# Side-chain changes in a nanobody against the exodeoxyribonuclease 7 small subunit

Target, the bacterial exodeoxyribonuclease 7 small subunit: MSKEISSLSYEQARDELQEVVQQLEQQNVSLESSMALWERGEALAKHCEEWLSGARKKLDKASKERQTK

Starting nanobody, numbered sequentially rather than by an antibody scheme: QVQLVESGGGLAKPGGSLRLSCVATGTILAIYAMGWYRQAPGKDRELVAEIRSLGRTNYADSVKGRFTISRDDAKNAVYLQMSDLKSEDTAVYYCNIDIYAPGRPPGGLDSYWGQGTRVTVSS

Predicted structure:
């Protein structure tokens, strides 16, 4: 399984983002670990947002095509 | 900066069991996953099992139902319980840890590998 974010499916990125957030919420997380987790989490969130934005555009286009002749 | 020490390999008979252990030492940042890979002579290294930070597991189809991965977060250790061993399981088994790495590039992972432990299954 590829671990580069660009290669992740939406579900894979969402699942890893949950893991990143849970680790950030643990007690006694070092500054260095928090920075690494935050950087990964931001990239995962952007990947998820881009996927959802693309899906929304496809749905909007399909809806428009249904409404126009 | 991270060292992995594997143990538990050796000779087993078909149908037998072995338990592999791996302990990570050094500066361990947040863990993405720990796992086991194997490489038989003349073949590519393949994933055997991995366990993610919140416990999600993934197994190769060839070992499902026979092998169990587990981890001990307090020790930064990962274990592979191998049961119902087959000659096809003969390989060098490598411990792996992936950790989150700051500034390299942002959002990246660093991978660390053990030197491997040999498992031989023969009658």
């Amino acid at each position: 399984m590829s671990k580069e974010i660009s290669s992740l499916s939406y579900e894979q990125a969402r699942d890893e983002l949950q893991e990143v957030v849970q680790q950030l919420e643990q007690q006694n997380v070092s500054l260095e670990s928090s920075m690494a987790l935050w950087e990964r989490g931001e990239a995962l969130a952007k990947h998820c947002e881009e996927w959802l934005s693309g899906a929304r555009k496809k749905l909007d286009k399909a809806s428009k095509e249904r409404q126009t002749k | 900066q991270v060292q992995l020490v594997e143990s538990g390999g050796g000779l087993a008979k078909p149908g037998g069991s072995l338990r592999l252990s791996c302990v990570a030492t050094g500066t361990i940042l947040a863990i993405y996953a720990m796992g086991w890979y194997r490489q038989a002579p003349g073949k590519d290294r393949e994933l055997v099992a991995e366990i993610r930070s919140l416990g999600r597991t993934n197994y190769a189809d060839s070992v499902k139902g026979r092998f169990t991965i587990s981890r001990d977060d307090a020790k930064n250790a990962v274990y592979l319980q191998m049961s119902d061993l087959k000659s096809e399981d003969t390989a060098v088994y490598y411990c792996n840890i992936d950790i989150y790495a700051p500034g390299r590039p942002p959002g990246g992972l660093d991978s660390y590998w053990g030197q491997g432990t040999r498992v031989t299954v023969s009658s």

All structures and binding effects described here were computed and are not experimental observations.

## Glutamate in place of Leu109

Binder Leu109, in CDR3, packed against target Lys3 and Arg40. For the glutamate variant, predicted affinity fell sharply relative to the starting sequence, which remained the working design. No reliable pose emerged. An acid might seem suited to these basic neighbors, but nonpolar packing against their long side chains apparently mattered more.

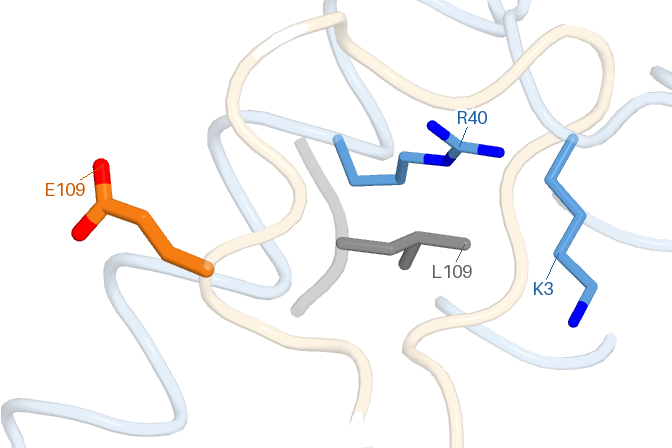
Glutamate in place of Leu109, overlaid on the earlier pose near target Lys3 and Arg40, with the old side chain gray, the new one orange and target residues blue. Here and below, any dashes link polar atoms that lie close in one sampled model; the description keeps to bonds found in a majority of the models.

## Lysine in place of Tyr100, histidine in place of Pro106, glutamine in place of Leu109

In CDR3, Tyr100 hydrogen-bonded to target Glu16 and packed against target Val20, Ala36, Leu37 and Arg40. Pro106 rested on target Glu39, and Leu109 on target Lys3 and Arg40. These changes probably left the binder holding the target far less tightly, according to the prediction. The pose was uncertain; losing both aromatic and aliphatic packing was a plausible cause.

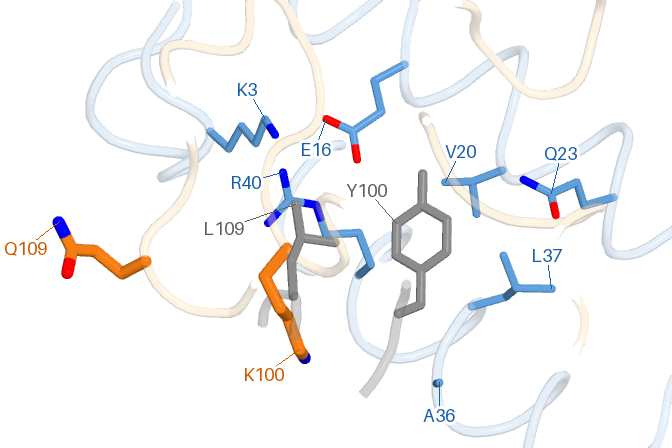
Lys100 and Gln109 overlaid on the earlier pose near target Lys3, Glu16 and Arg40.

## Alanine in place of Gly107

The backbone of Gly107, in CDR3, hydrogen-bonded to target Arg40. With alanine, predicted binding held roughly steady, and the working design was kept. Ala107 preserved the bond and packed against target Glu39 and Arg40, while binder Asp98 stopped packing on target Lys3. The gain and loss may have canceled.

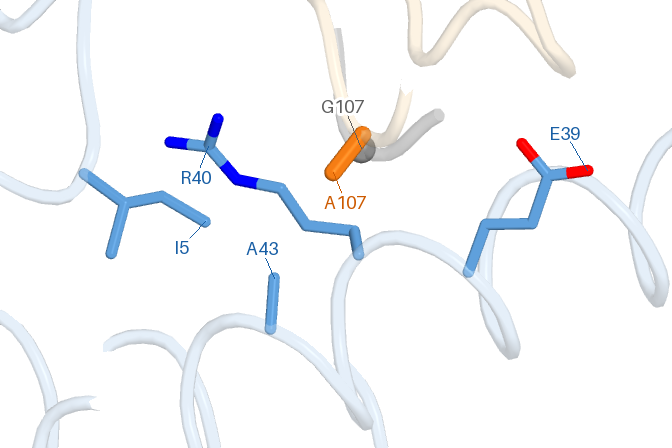
Alanine in place of Gly107, beside target Glu39 and Arg40.

## Isoleucine in place of Leu29, phenylalanine in place of Tyr32, leucine in place of Tyr100

In CDR1, Leu29 touched target Glu32, and binder Tyr32 lay against target Lys3 and Glu16. Tyr100 also reached target Glu16. For this variant, predicted affinity dropped far below that of the working design. No dependable pose was found. Removing both tyrosine hydroxyls may have left target Glu16 poorly partnered, though no change was isolated.

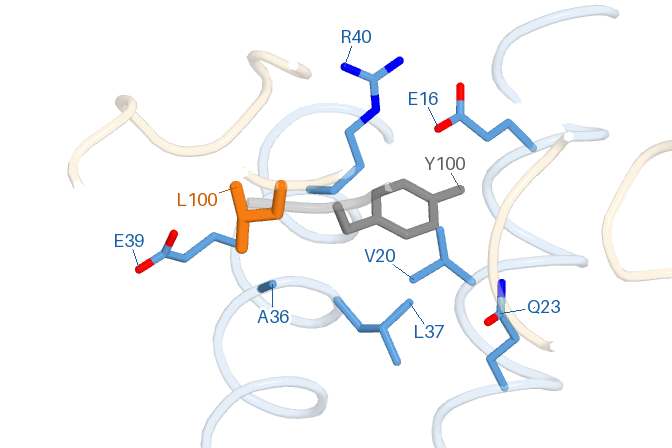
Leu100 overlaid on the earlier pose near target Glu16, Val20 and Leu37.

## Phenylalanine in place of Tyr100

Tyr100 combined ring packing on the target helices with a hydrogen bond to target Glu16. Phenylalanine probably left the binder far more weakly bound, as modelled. The complex could not be placed with confidence. Because only the hydroxyl was removed, its bond to target Glu16 appeared central to the interface.

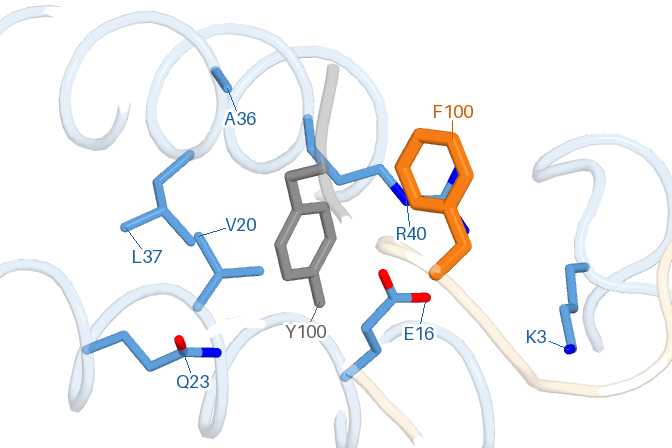
Phe100 overlaid on the earlier pose near target Glu16, Val20, Ala36 and Leu37.

## Isoleucine in place of Leu29, threonine in place of Leu54, glutamine in place of Pro106

Leu54, in CDR2, packed against target Glu19 and Gln22; Leu29 touched target Glu32, and Pro106 target Glu39. Predicted binding deteriorated greatly versus the working design. The pose was unresolved even with Tyr100 intact. Threonine offers less nonpolar surface than leucine, but any of the changes could have been responsible.

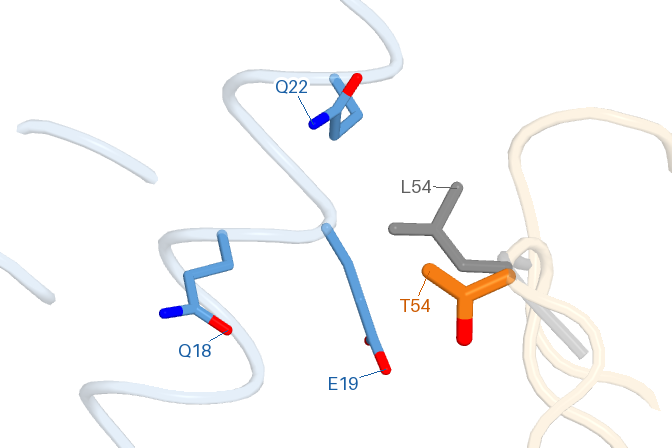
Thr54 overlaid on the earlier pose near target Gln18, Glu19 and Gln22.

## Isoleucine in place of Leu29, serine in place of Tyr100, isoleucine in place of Pro102

Pro102, in CDR3, packed against target Glu32 and Ala36, adjoining the patches touched by Leu29 and Tyr100. For this variant, predicted affinity fell steeply relative to the working design. No credible pose resulted. Serine has a hydroxyl, but was probably too short to reach target Glu16 or fill the ring's space.

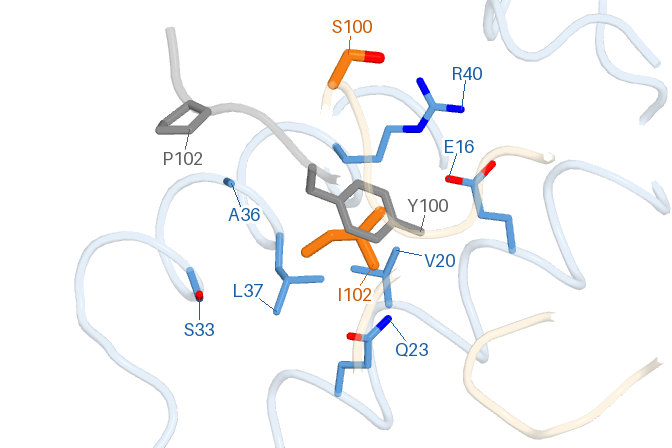
Ser100 and Ile102 overlaid on the earlier pose near target Glu16, Ser33 and Ala36.

## Histidine in place of Tyr100, lysine in place of Ala101, methionine in place of Leu109

Ala101 only grazed target Ala36 and Glu39, whereas Tyr100 bonded to target Glu16 and Leu109 packed on target Lys3 and Arg40. Together, the changes probably loosened binding greatly, by prediction. No trustworthy contacts could be assigned. Histidine's shorter reach might explain this, leaving the other changes unjudged.

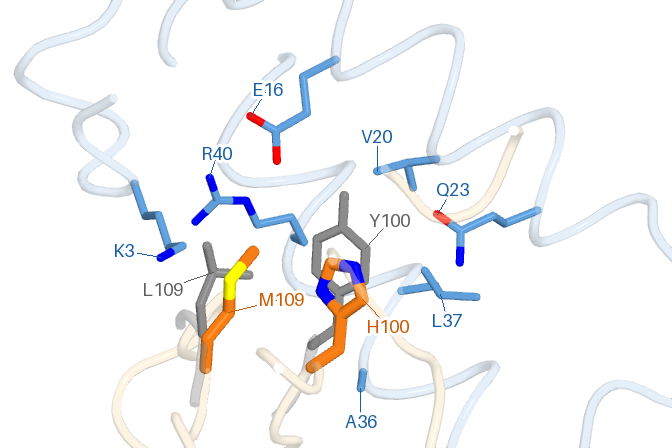
His100 and Met109 with target Lys3, Glu16 and Arg40.

## Valine in place of Leu29, aspartate in place of Ser53, tryptophan in place of Tyr100

Ser53, in CDR2, hydrogen-bonded to target Gln23, and Tyr100 to target Glu16; Leu29 touched target Glu32. Modelled binding deteriorated markedly versus the working design. The pose was again uncertain. Tryptophan cannot reproduce tyrosine's hydroxyl, and aspartate may have brought unfavorable charge near target Glu19.

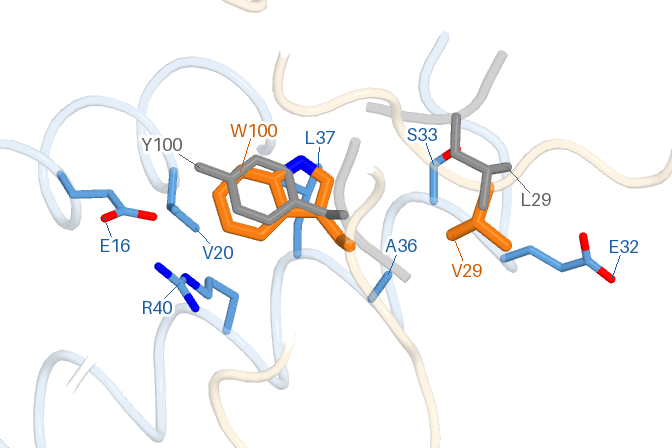
Trp100 and Val29 with target Glu16, Glu32 and Leu37.

## Valine in place of Ile31, isoleucine in place of Leu54, valine in place of Gly107

Ile31, in CDR1, bonded through its backbone to target Gln23, as Gly107 did to target Arg40. Leu54 lay on target Glu19 and Gln22. For this variant, predicted affinity was far lower than for the working design. No convincing pose was obtained. Branching next to the backbone at positions 54 or 107 may have strained the loops.

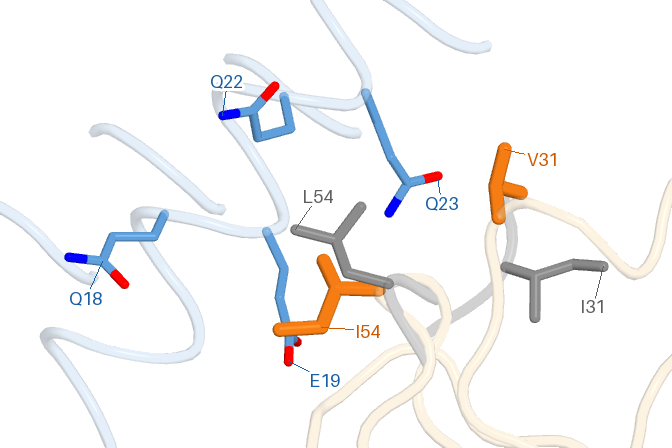
Ile54 and Val31 overlaid on the earlier pose near target Glu19, Gln22 and Gln23.

## Histidine in place of Ser53, tyrosine in place of Leu54, arginine in place of Gly107

Ser53 bonded to target Gln23, Leu54 packed on target Glu19 and Gln22, and Gly107 bonded to target Arg40. The changes probably left predicted binding about as tight, and were not carried forward.

His53 packed on target Gln23 without the hydrogen bond. Tyr54 kept leucine's packing, extended it to target Gln23, and hydrogen-bonded to target Gln26 and the backbone of target Gln22 and Gln23. Arg107 kept its backbone bond. Binder Glu50 gained a salt bridge to target Lys3, while Asp98 lost its packing there. The added contacts did not explain the level outcome.

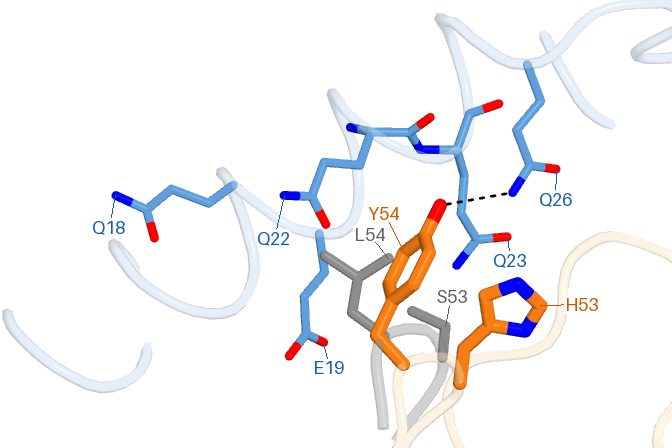
Tyr54 and His53 with target Glu19, Gln22, Gln23 and Gln26.

## Lysine in place of Arg52, tyrosine in place of Ser53, isoleucine in place of Leu109

Arg52, in CDR2, formed a salt bridge with target Glu19. Ser53 bonded to target Gln23, and Leu109 packed on target Lys3 and Arg40. Predicted binding improved, and this variant became the working design.

Lys52 scarcely reached target Glu19, and Ile109 retained only target Lys3. Tyr53, however, packed on target Gln22, Gln23 and Gln26 and hydrogen-bonded to the last. The backbones of Tyr53 and Leu54 bonded to target Glu19. A ring with a polar tip plausibly suited this glutamine-rich surface, although its effect was not isolated.

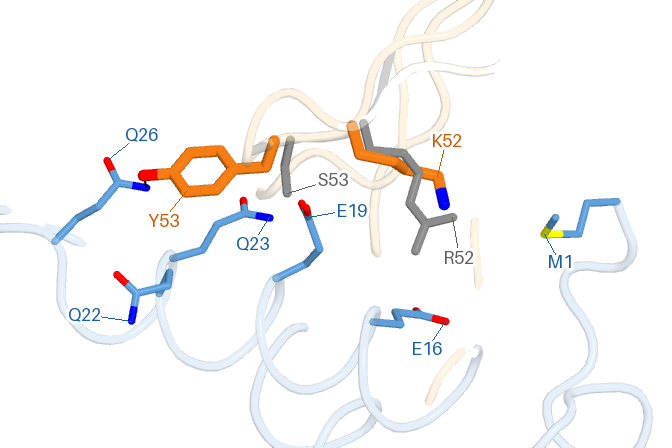
Tyr53 and Lys52 with target Glu19, Gln22, Gln23 and Gln26.

## Glutamate in place of Leu29

In the new working design, Leu29 merely brushed target Ser33. For the glutamate variant, predicted affinity rose, and the change was carried forward. Glu29 packed on target Val29 and Ser33 and hydrogen-bonded to both target Ser30, including its backbone, and Ser33. Binder Ala30 gained a backbone bond to target Gln23, while Gly103 lost its bond to target Glu39. The carboxylate probably suited the hydroxyl and amide donors at the start of this target helix.

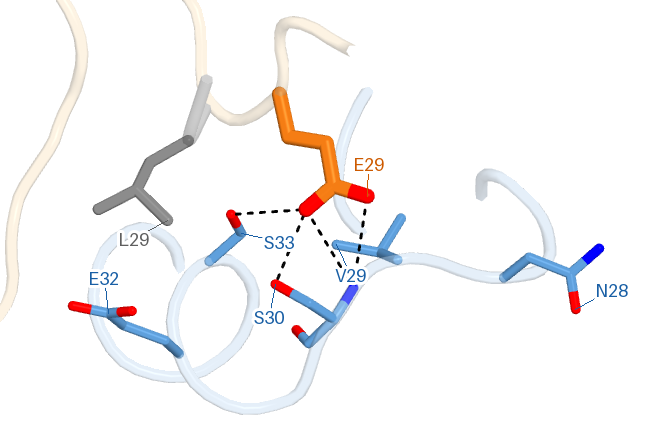
Glutamate in place of Leu29, beside target Val29, Ser30 and Ser33.

## Glutamate in place of Asp98, tyrosine in place of Ala101, histidine in place of Gly103

In CDR3, Asp98 formed a salt bridge with target Lys3, while Ala101 and Gly103 lightly touched target Ala36 and Glu39, respectively. The changes probably left the binder far less tightly bound than the working design, as computed. No firm pose emerged. All three enlarged the residue and may have crowded the loop.

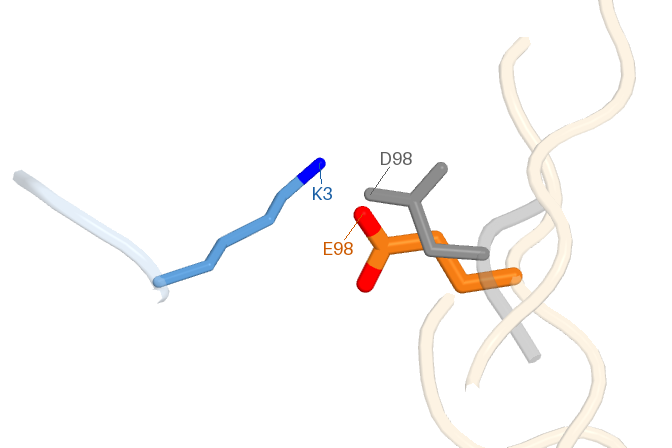
Glu98 overlaid on the earlier pose near target Lys3.

## Glutamine in place of Glu29, leucine in place of Tyr53, phenylalanine in place of Tyr100

Glu29 hydrogen-bonded to target Ser30 and Ser33, Tyr53 to target Gln26, and Tyr100 to target Glu16. Predicted binding deteriorated severely versus the working design. The pose was unreliable. Phe100 alone had done as much earlier, so little could be inferred about the other changes.

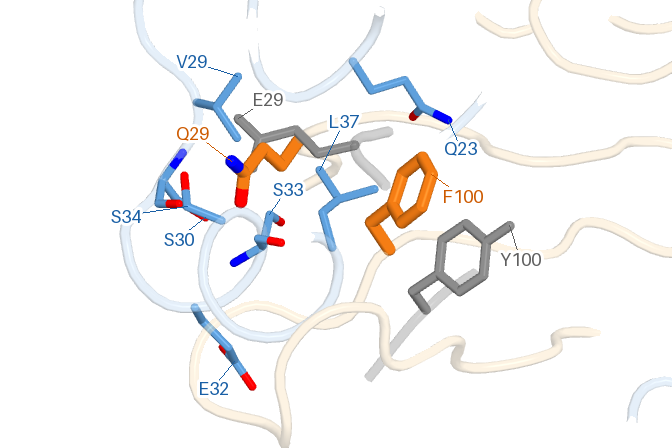
Phe100 and Gln29 overlaid on the earlier pose near target Ser30, Ser33 and Leu37.

## Histidine in place of Glu29, glutamate in place of Asp98, lysine in place of Ile109

Glu29 bonded to target Ser30 and Ser33, while Asp98 paired with target Lys3 and Ile109 packed against it. For this variant, predicted affinity fell, and the working design was kept.

His29 retained only packing on target Val29, and Glu98 made no stable contact. Lys109 formed a salt bridge with target Glu4 but sat near the like charge of target Arg40. Binder Tyr32 lost target Lys3 and Tyr53 its bond to target Gln26, though Gly103 regained target Glu39. Lost polar contacts and repulsion probably outweighed the gains.

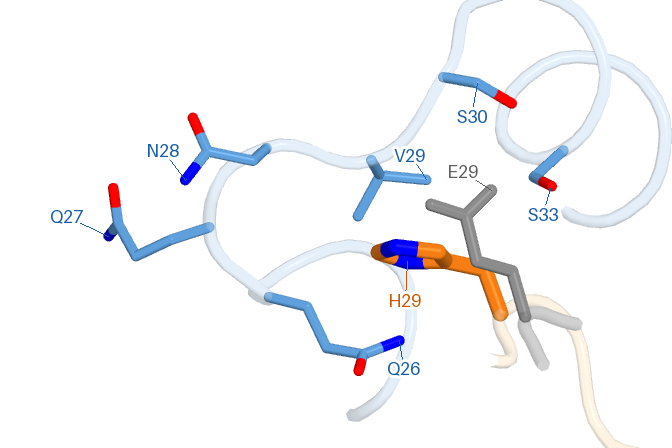
Histidine in place of Glu29, beside target Val29, Ser30 and Ser33.

## Leucine in place of Ile31, arginine in place of Lys52, aspartate in place of Pro106

Ile31 bonded through its backbone to target Gln23, Lys52 hardly touched target Glu19, and Pro106 packed on target Glu39. These changes probably tightened binding, according to the prediction, and were adopted.

Leu31 kept the backbone bond, Arg52 restored the salt bridge to target Glu19, and Asp106 only skimmed target Ile5, Arg40 and Ala43. Tyr53 gave up its backbone bond to target Glu19 and its packing on target Gln22, but now packed on Glu19. Gly103 bonded again to target Glu39, Pro102 reached target Met35, and Arg56 stopped packing on target Asp15. The restored salt bridge was a likely, though unisolated, contributor.

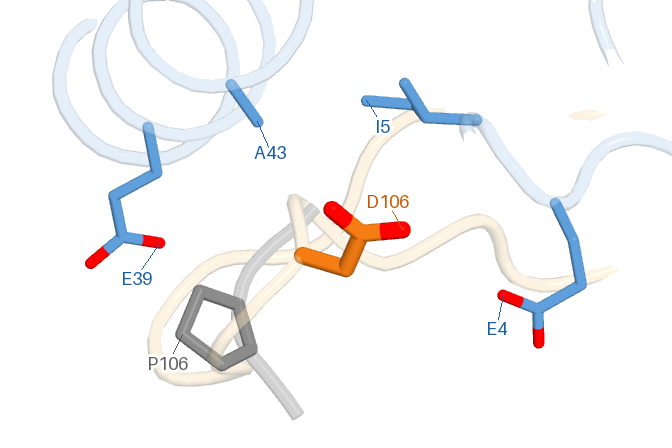
Aspartate in place of Pro106, beside target Ile5, Glu39 and Ala43.

## Final design and the target's preferences

The best design carried Glu29, Leu31, Tyr53, Asp106 and Ile109. It had a confidently modelled interface and far better predicted binding than the start.

Final sequence: QVQLVESGGGLAKPGGSLRLSCVATGTIEALYAMGWYRQAPGKDRELVAEIRYLGRTNYADSVKGRFTISRDDAKNAVYLQMSDLKSEDTAVYYCNIDIYAPGRPDGGIDSYWGQGTRVTVSS

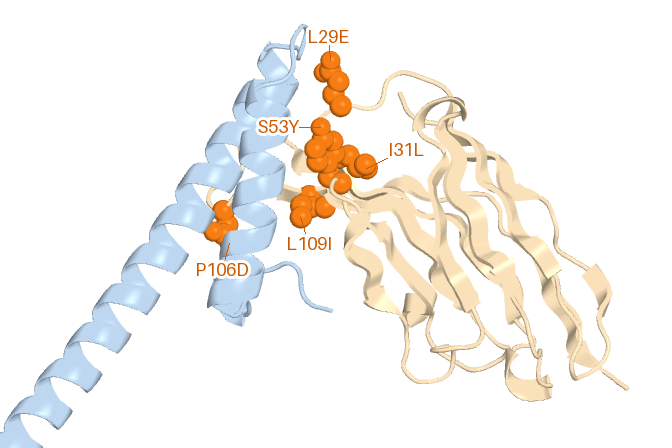
The final complex, with the target pale blue, the binder pale orange and side chains differing from the start as orange spheres.

The predictions favored tyrosine at binder position 100, with its ring against target Val20, Ala36, Leu37 and Arg40 and its hydroxyl on target Glu16. Every variant replacing it fared far worse. They also favored glutamate at position 29 for target Ser30 and Ser33, and, on evidence from combined changes, tyrosine at 53 for target Gln23 and Gln26 and arginine at 52 for target Glu19. Binder Asp98 and Arg56 kept salt bridges to target Lys3 and Asp15, and position 109 suited leucine or isoleucine against target Lys3.

The predictions argued against charge at binder position 109. More tentatively, since these were only tried in combination, they disfavored threonine or isoleucine at 54, glutamate at 98, and extra bulk at 101 to 103.